Mutating an antibody Fv against LSm8

The target is the U6 snRNA-associated Sm-like protein LSm8 from Eumetazoa, a subunit of the protein ring that binds U6 RNA. The sequence used may cover just one domain.

Target sequence: MSTALESYINRTVAIITSDGRMIVGTLKGFDQTINLILDESHERVFSSSQGVEQVVLGLYIVRGDNVAVIGEIDEETDSTLDLGNIRAEPLNSVVH

The site lies mostly on beta strands and mixes hydrophobic side chains with charged and polar ones. The binder is an antibody Fv, made of a heavy and a light variable domain.

Starting sequences: VH: QVQLVQSGAEVKKPGASVKVSCKASGYSFTLNATHWVRQAPGQGLEWMGRIIPLIADTKYAPRLQDRVTMTRDTSTSTVYMELSSLRSEDTAVYYCARDSNDDDGGLSTFAYWGQGTTVTVSS VL: DVVMTQSPLSLPVTLGQPASISCKSSQSFGESSSYLFINWFQQRPGQSPRRLIYKNSTLDSGVPDRFSGSGSGTDFTLKISRVEAEDVGVYYCMQDLDFPYTFGQGTRLEIK

Structure prediction before any mutation:
Amino acid sequence: MSTALESYINRTVAIITSDGRMIVGTLKGFDQTINLILDESHERVFSSSQGVEQVVLGLYIVRGDNVAVIGEIDEETDSTLDLGNIRAEPLNSVVH
Amino acid sequence: QVQLVQSGAEVKKPGASVKVSCKASGYSFTLNATHWVRQAPGQGLEWMGRIIPLIADTKYAPRLQDRVTMTRDTSTSTVYMELSSLRSEDTAVYYCARDSNDDDGGLSTFAYWGQGTTVTVSS
Amino acid sequence: DVVMTQSPLSLPVTLGQPASISCKSSQSFGESSSYLFINWFQQRPGQSPRRLIYKNSTLDSGVPDRFSGSGSGTDFTLKISRVEAEDVGVYYCMQDLDFPYTFGQGTRLEIK
């Protein structure tokens, strides 16, 4: 197992998928092909015209072949964000 | 194909414990949650809790959390549910059920069910 | 806990006629995609439950297309367009949004 990814266990992570979605949740585990188990997860949906929408996902698996970026959420900074006032273009799909 | 095969029927006295097994076959055991659901005679379904076998992470129904323990053995692809301090009200059929992955990478719950294990608690 | 209340509890139906089962939640599933955490199960006499519908409206593999699910907010419905003899059994709705997961009390479908 990757020791770097093990350090994220039980931390709040943000996953950027290859198809351009941002999934936020608690990393509970992963396997050899980097399939990720997230608990209490949601998707953050960005648009240029509306605030960030949070779509509830609950217990969720991100397939390893769809993981583009993994990062830990800084809870202090994230808690100060006003997602309803953030505007950004949606991410494009990552082309292989 | 996924199959869940449970251990056989049990007869117990009040105050005893019971441990029911659920063996999975046909695919990846470790990532998907296994749930336990019980059904008292003539009654509906009650969710008891779930375990994620890869990491042995558990969540239990609050009504049962002081008496239920779920464990697993990854080498045999088996999940166990143990219920202690049995009462006559615990007489029920106990089912294991397993989540499946959907095409989006999310979990779709209770996709596969075991055959059920009858537990009878009587004096 | 989220309470799921089914009606009717007993549903006698003539073969070939439609059937409709209601499931009401004590908590709104009106927020973004939360309605996708409603599922439907069938339990035939003497058998384990079988999933029919997940994510509110998605038919499980092998389930006939005469079954359909719909709803939002607090009101959810399972419909059978033409009841067949094999449909006899008890039907349960279930929510898997919040722990503990909860089932409705069940609707017994019988052929008149």
């Amino acid at each position: 197992m990757s020791t770097a990814l093990e350090s994220y266990i039980n931390r709040t992570v943000a996953i950027i998928t290859s198809d351009g979605r941002m999934i936020v949740g608690t990393l509970k585990g992963f396997d050899q092909t980097i399939n990720l188990i997230l608990d209490e997860s949601h998707e953050r949906v960005f648009s240029s015209s509306q605030g960030v929408e949070q779509v509830v996902l609950g217990l969720y698996i991100v397939r390893g072949d769809n993981v583009a970026v993994i990062g830990e959420i800084d809870e202090e900074t994230d808690s100060t964000l006003d997602l309803g006032n953030i505007r950004a273009e949606p991410l494009n799909s990552v082309v292989h | 194909q996924v199959q869940l095969v449970q251990s056989g029927a049990e007869v117990k006295k009040p105050g005893a414990s019971v441990k029911v097994s659920c063996k999975a076959s046909g695919y990846s055991f470790t990532l998907n949650a296994t749930h336990w659901v019980r059904q008292a005679p003539g009654q509906g379904l009650e969710w008891m809790g779930r375990i994620i076998p890869l990491i042995a992470d558990t969540k239990y129904a609050p009504r049962l959390q002081d008496r239920v323990t779920m464990t697993r053995d990854t080498s045999t692809s088996t999940v166990y549910m143990e219920l202690s301090s049995l009462r006559s009200e615990d007489t029920a059929v106990y089912y294991c059920a397993r989540d499946s992955n959907d095409d989006d990478g999310g979990l779709s719950t209770f996709a596969y069910w075991g055959q059920g294990t009858t537990v009878t608690v009587s004096s | 806990d989220v309470v799921m209340t089914q009606s009717p509890l007993s549903l006698p139906v003539t073969l070939g006629q439609p059937a409709s089962i209601s499931c009401k939640s004590s908590q709104s599933f009106g927020e973004s995609s939360s309605y996708l955490f409603i599922n439907w199960f069938q339990q035939r006499p003497g058998q384990s439950p079988r999933r029919l519908i997940y994510k509110n409206s998605t038919l499980d593999s092998g389930v006939p297309d005469r079954f359909s699910g719909s709803g939002s907010g607090t009101d959810f419905t399972l419909k059978i367009s033409r009841v067949e003899a094999e449909d006899v059994g008890v039907y349960y709705c279930m929510q898997d949004l919040d722990f503990p997961y909860t089932f409705g009390q069940g609707t017994r479908l019988e052929i008149k």

All structures and effects on binding described here are inferred by computation, and none is observed experimentally. Numbering runs sequentially along each chain and follows no antibody scheme. Binder residues are marked heavy or light. Each mutant is compared with the parent sequence, meaning the best design up to that point.

Mutant 1. Heavy L31H changes a CDR-H1 leucine that rests against target Asp31, Asn35 and Ile37. The mutant scores far below the parent sequence and is dropped. The model cannot place the histidine reliably, so there are no new contacts to interpret. A polar ring may be a poor substitute for leucine beside target Ile37.

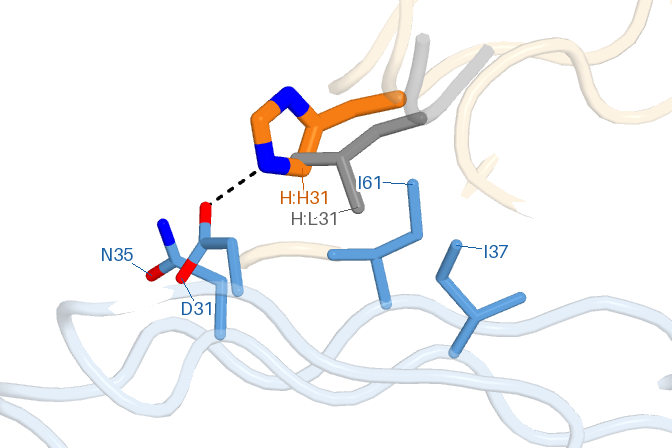
Heavy L31H, with the old side chain in gray, the new one in orange, and target Asp31, Asn35, Ile37 and Ile61 in blue. Each close-up shows one of several predicted models, with close polar atoms joined by dashes; the discussion ignores those that don't recur across predictions.

Mutant 2. Light F37H replaces a CDR-L1 phenylalanine lying against target Val56 and Leu57. Predicted binding is stronger, and the mutation enters the parent sequence. Histidine keeps those contacts and adds a hydrogen bond to the backbone of target Val56. Elsewhere, light Tyr35 meets target Val55, heavy Leu31 reaches target Ile61, and heavy Leu54 trades target Phe30 for Asp31. Histidine plausibly suits this strand because it can cover the side chains while also bonding to the backbone.

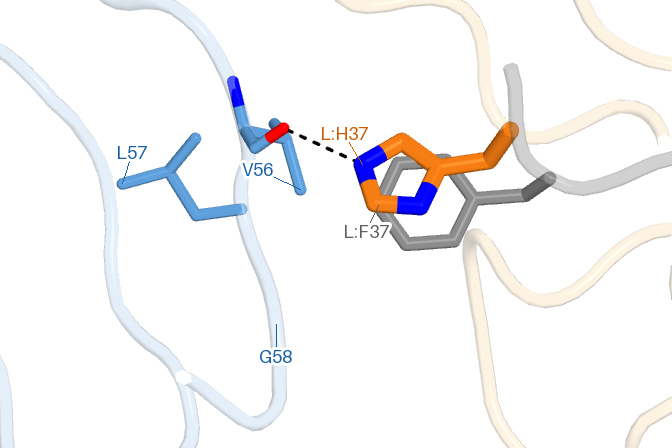
Light F37H beside target Val56, Leu57 and Gly58.

Mutant 3. Heavy P53T alters a CDR-H2 proline with no stable target contact, and light H37F reverts the histidine bonded to target Val56. The mutant scores about level with the parent sequence, which is retained. Heavy Thr53 does not engage the target. Light Phe37 lies along target Val56, Leu57 and Gly58 without the hydrogen bond, while heavy Gly105 gains a backbone bond to target Ile61. Either other changes offset the loss of histidine, or its advantage is less secure than mutant 2 suggests.

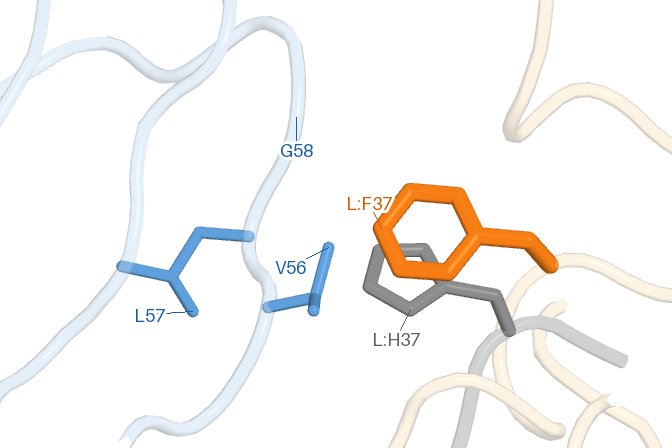
Light H37F beside target Val56, Leu57 and Gly58.

Mutant 4. Heavy F29L and heavy L31Y both fall in CDR-H1, where the phenylalanine touches target Asn35 and Ile61, and the leucine touches these and target Ile37. By the model, this mutant is less likely to bind, and it is set aside. Heavy Leu29 has no lasting contact, and heavy Tyr31 keeps target Ile37 and Ile61 but loses Asn35. Poorer coverage of this patch may explain the decline, though the two mutations cannot be separated.

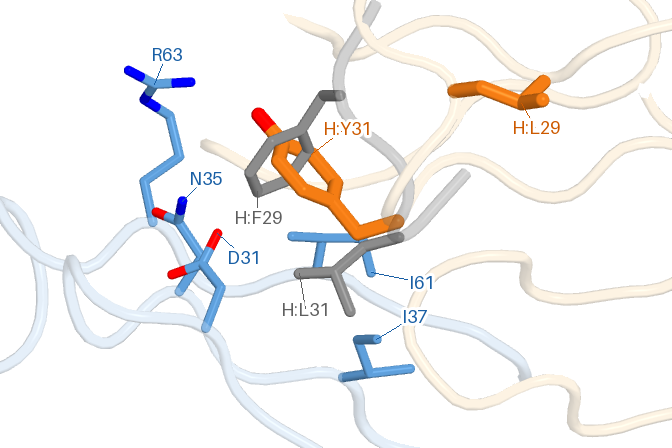
Heavy L31Y and F29L with target Asp31, Asn35, Ile37, Ile61 and Arg63.

Mutant 5. Heavy G105F puts a ring on a CDR-H3 glycine that only grazes target Tyr60, Ile61 and Val62. Predicted binding is essentially unchanged, so the glycine stays. The phenylalanine leans on target Tyr60, and heavy Leu54 moves from target Asp31 back to Phe30. The added contact may do no more than repay the loss of glycine's backbone freedom.

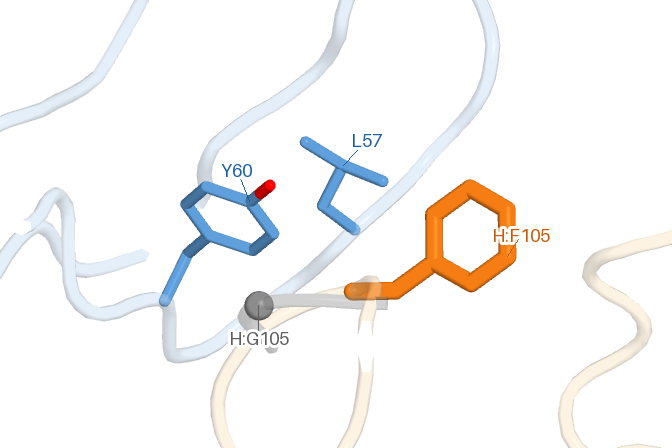
Heavy G105F near target Leu57 and Tyr60, with the old binder laid onto the new pose.

Mutant 6. Heavy A33I enlarges a CDR-H1 alanine that just reaches target Leu59, and heavy L107Y replaces a CDR-H3 leucine seated on target Leu59 and Ile61. The pair scores about the same as the parent sequence and is not kept. The pose shifts, with heavy Ile33 settling against target Leu59 and heavy Tyr107 only skimming target Leu57 and Leu59. Light Ser32 gains a hydrogen bond to the backbone of target Gln54, but heavy Lys59 loses its salt bridge to target Asp39. Gains and losses appear to cancel.

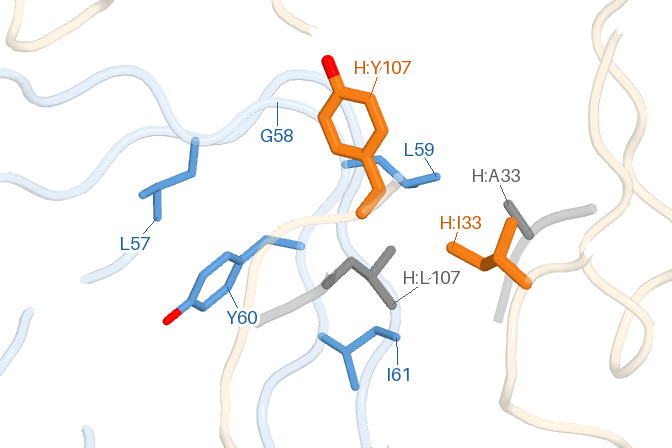
Heavy L107Y and A33I with the target stretch from Leu57 to Ile61.

Mutant 7. Heavy G106L changes a CDR-H3 glycine in faint contact with target Tyr60 and Ile61, and light S32K changes a CDR-L1 serine that brushes target Glu53. The mutant scores above the parent sequence, and both mutations are carried forward. Heavy Leu106 lies against target Leu57 and Tyr60, light Lys32 lies against target Glu53, and heavy Gly105 forms a backbone hydrogen bond with target Ile61. Leucine probably buries more hydrophobic surface, while lysine brings positive charge to an acidic residue. Either or both could account for the gain.

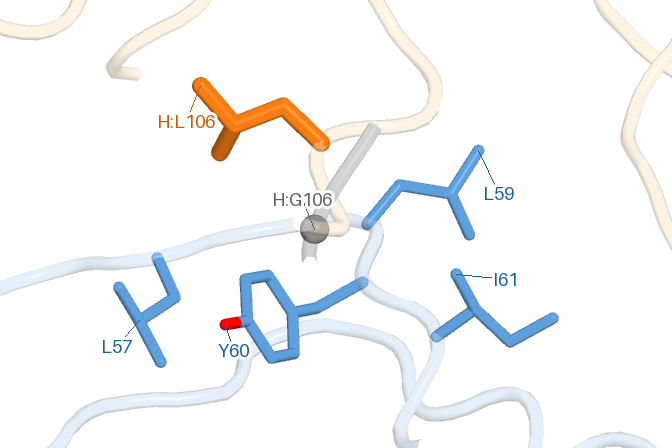
Heavy G106L among target Leu57, Leu59, Tyr60 and Ile61.

Mutant 8. Heavy T109P replaces a CDR-H3 threonine with no regular target contact. Light S33D replaces a CDR-L1 serine that touches target Val56 and hydrogen-bonds to its backbone. The model finds this mutant more likely to bind, and it becomes the parent sequence. The aspartate repeats the serine's interactions and the proline makes no stable contact, so the mutated residues' own contacts do not explain the result. Elsewhere, heavy Asp104 gains contact with target Tyr60 and heavy Ile55 with target Gly29, while heavy Ile52 leaves target Ile37. Proline might steady CDR-H3, but its effect is not isolated.

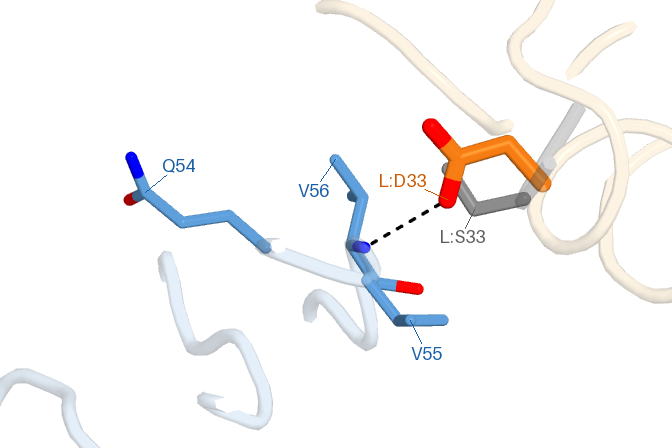
Light S33D beside target Gln54, Val55 and Val56.

Mutant 9. Light L36D puts a charge in place of a CDR-L1 leucine at the fringe of target Val55, Val56 and Leu57. Predicted binding is much weaker, and the leucine is retained. The aspartate finds no steady partner on the target. Light Tyr35 picks up target Glu43 and Val55, but heavy Asp104 loses its salt bridge to target Arg21 and its hydrogen bond and packing with target Tyr60. The leucine may support the shape of the binding loops, and a carboxylate is probably costly so near hydrophobic side chains.

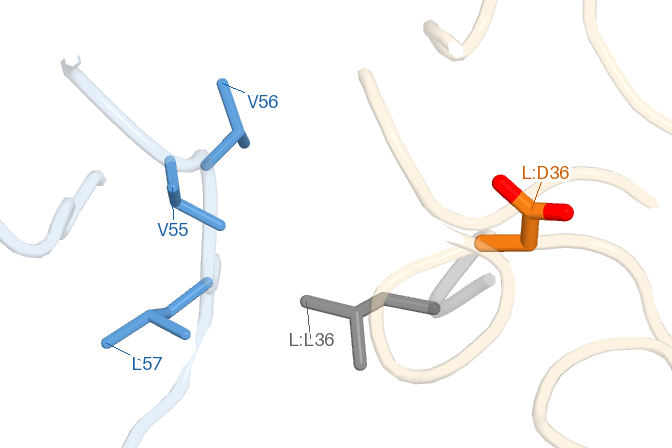
Light L36D beside target Val55, Val56 and Leu57.

Mutant 10. Heavy L107Y is combined with light E31P. In the current parent sequence, the leucine covers target Leu59 and Ile61 and shares a backbone hydrogen bond with target Leu59, while the CDR-L1 glutamate has no consistent contact. The mutant scores below the parent sequence and is discarded. Heavy Tyr107 adds contact with target Tyr60 but loses the backbone bond, and heavy Asp104 loses its salt bridge to target Arg21 and a hydrogen bond to target Tyr60. Light Pro31 remains unengaged. The larger ring may displace CDR-H3, though the proline could also contribute.

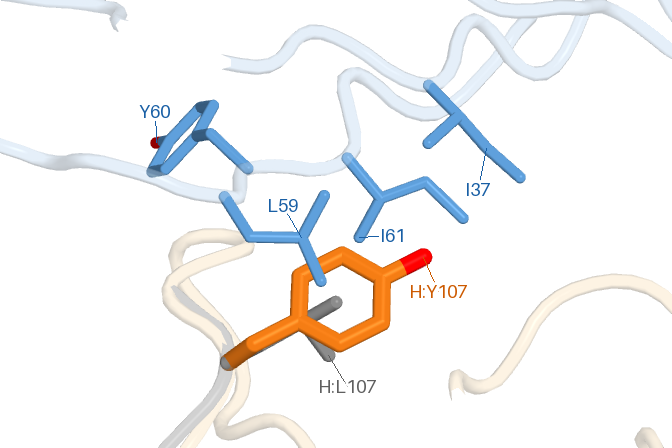
Heavy L107Y with target Ile37, Leu59, Tyr60 and Ile61.

Mutant 11. Heavy N101I changes a CDR-H3 asparagine without a settled target contact, and heavy L107Y again replaces the leucine on target Leu59 and Ile61. Predicted binding is about equal to that of the parent sequence, which stands. Heavy Ile101 reaches target Ile61, and heavy Asp102 gains a backbone hydrogen bond with target Arg63. Here heavy Tyr107 contacts target Leu59, Tyr60 and Ile61 while preserving the backbone bond, and heavy Asp104 keeps its partners. Tyrosine seems tolerable in a loop that holds on to these polar interactions.

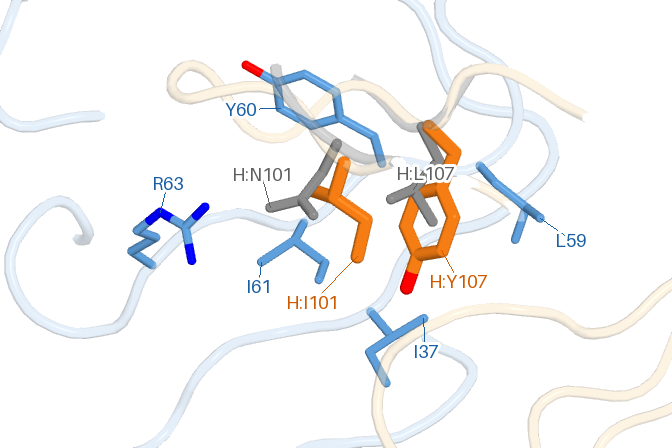
Heavy L107Y and N101I with target Ile37, Leu59, Tyr60, Ile61 and Arg63.

Mutant 12. Heavy N101I is paired with light G30S in CDR-L1, and neither original residue holds a contact with the target. By the model, the mutant is about as likely to bind as the parent sequence, and neither mutation is adopted. Heavy Ile101 again meets target Ile61, light Ser30 gains no partner, and the other contacts are unchanged. Extra hydrophobic contact at this spot appears to add little.

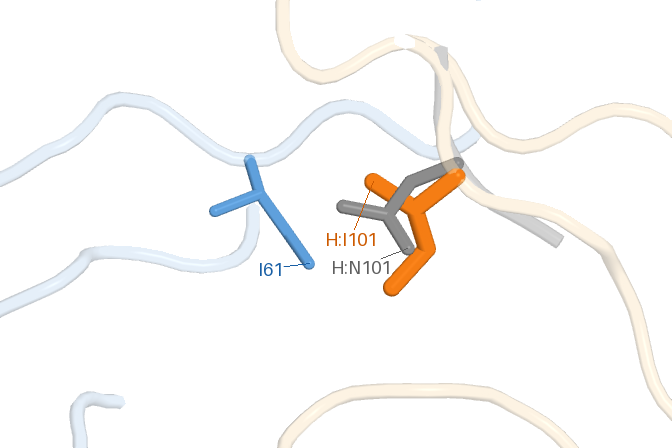
Heavy N101I beside target Ile61.

Mutant 13. Heavy L107Y is made alone, replacing the leucine that sits on target Leu59 and Ile61 and bonds to the backbone of the former. Predicted binding is weaker, so the leucine stays. As in mutant 10, the tyrosine spans target Leu59, Tyr60 and Ile61 without the backbone bond, and heavy Asp104 loses its salt bridge to target Arg21 and a hydrogen bond to target Tyr60. This time the decline can be assigned to the tyrosine, whose bulk probably disturbs the loop's alignment with the target.

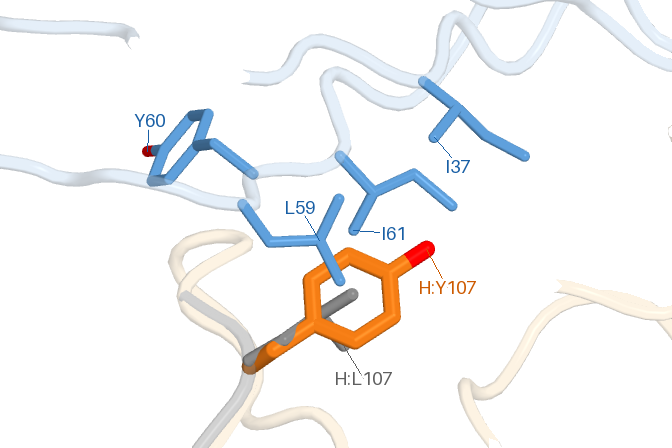
Heavy L107Y near target Ile37, Leu59, Tyr60 and Ile61.

Mutant 14. Heavy L107Y, at the leucine over target Leu59 and Ile61, comes with light T58N, at a CDR-L2 threonine lacking any stable contact. The combination scores far below the parent sequence and is rejected. The tyrosine's contacts and the losses at heavy Asp104 match mutant 13, and heavy Leu31 also parts from target Ile61. Light Asn58 does not engage the target, so the contacts do not readily explain the size of the drop.

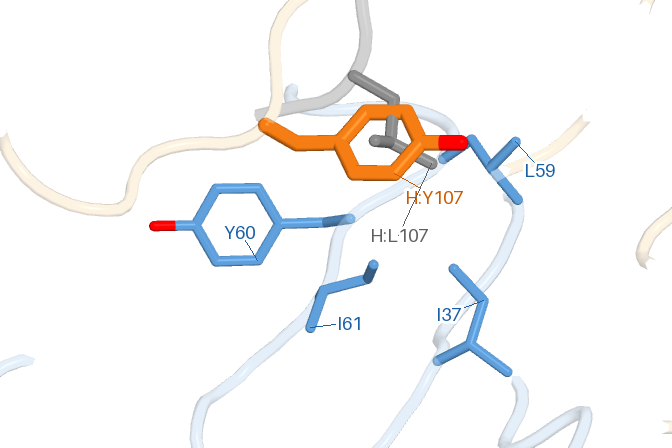
Heavy L107Y shown with target Ile37, Leu59, Tyr60 and Ile61.

Mutant 15. Heavy L107Y replaces the same leucine on target Leu59 and Ile61, and light G30S replaces a glycine with no steady partner on the target. The model rates the mutant much less likely to bind, and the parent sequence is unchanged. Heavy Tyr107 again touches target Tyr60 and lacks the backbone bond. Heavy Asp104 loses a hydrogen bond and packing with target Tyr60, heavy Leu31 leaves target Ile61, and heavy Asp57 comes close to the like-charged target Asp39. These changes suggest a poorer overall fit. Light Ser30 makes no stable contact and brings no evident penalty in mutant 12, so its role is unclear.

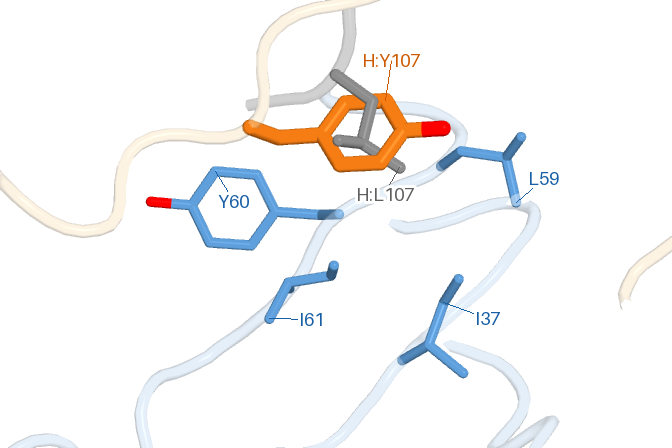
Heavy L107Y alongside target Ile37, Leu59, Tyr60 and Ile61.

The best design overall is mutant 8, which carries heavy G106L and T109P with light S32K, S33D and F37H. It scores far above the starting design, and its interface is predicted with confidence.

Final sequences: VH: QVQLVQSGAEVKKPGASVKVSCKASGYSFTLNATHWVRQAPGQGLEWMGRIIPLIADTKYAPRLQDRVTMTRDTSTSTVYMELSSLRSEDTAVYYCARDSNDDDGLLSPFAYWGQGTTVTVSS VL: DVVMTQSPLSLPVTLGQPASISCKSSQSFGEKDSYLHINWFQQRPGQSPRRLIYKNSTLDSGVPDRFSGSGSGTDFTLKISRVEAEDVGVYYCMQDLDFPYTFGQGTRLEIK

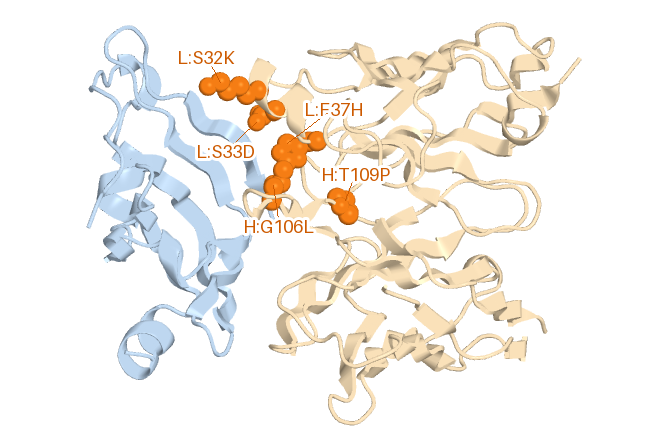
The whole final complex, with the target in pale blue, the binder in pale orange, and side chains that differ from the start as orange spheres.

The predictions favor a binder that follows the target from Glu53 to Ile61, covering hydrophobic side chains while hydrogen-bonding to the backbone. In CDR-H3, this means leucine at heavy 106 against target Leu57 and Tyr60, and leucine at heavy 107 against target Leu59 and Ile61. Backbone bonds join heavy Gly105 to target Ile61 and heavy Leu107 to target Leu59. In CDR-L1, the model favors residues that both touch target Val56 and bond to its backbone, as light His37 and Asp33 do. Of the retained mutations, only light F37H is tested alone; the others, including the proline at heavy 109, are supported as pairs.

Beside this stretch, leucine is the preferred residue of those tried at heavy 31, where it covers the patch around target Asn35 and Ile37. Complementary charges complete the modelled interface: heavy Asp104 with target Arg21, heavy Asp57 with target Lys28, heavy Arg50 with target Asp39, heavy Lys59 with target Asp39 and Glu40, and light Lys32 with target Glu53.

The predictions disfavor histidine at heavy 31, the heavy F29L and L31Y pair, and aspartate at light 36, even though the leucine there hardly meets the target. Tyrosine at heavy 107 is neutral at best and usually accompanies weaker predicted binding. Added bulk is best avoided where it costs CDR-H3 its hydrogen bonds to the target.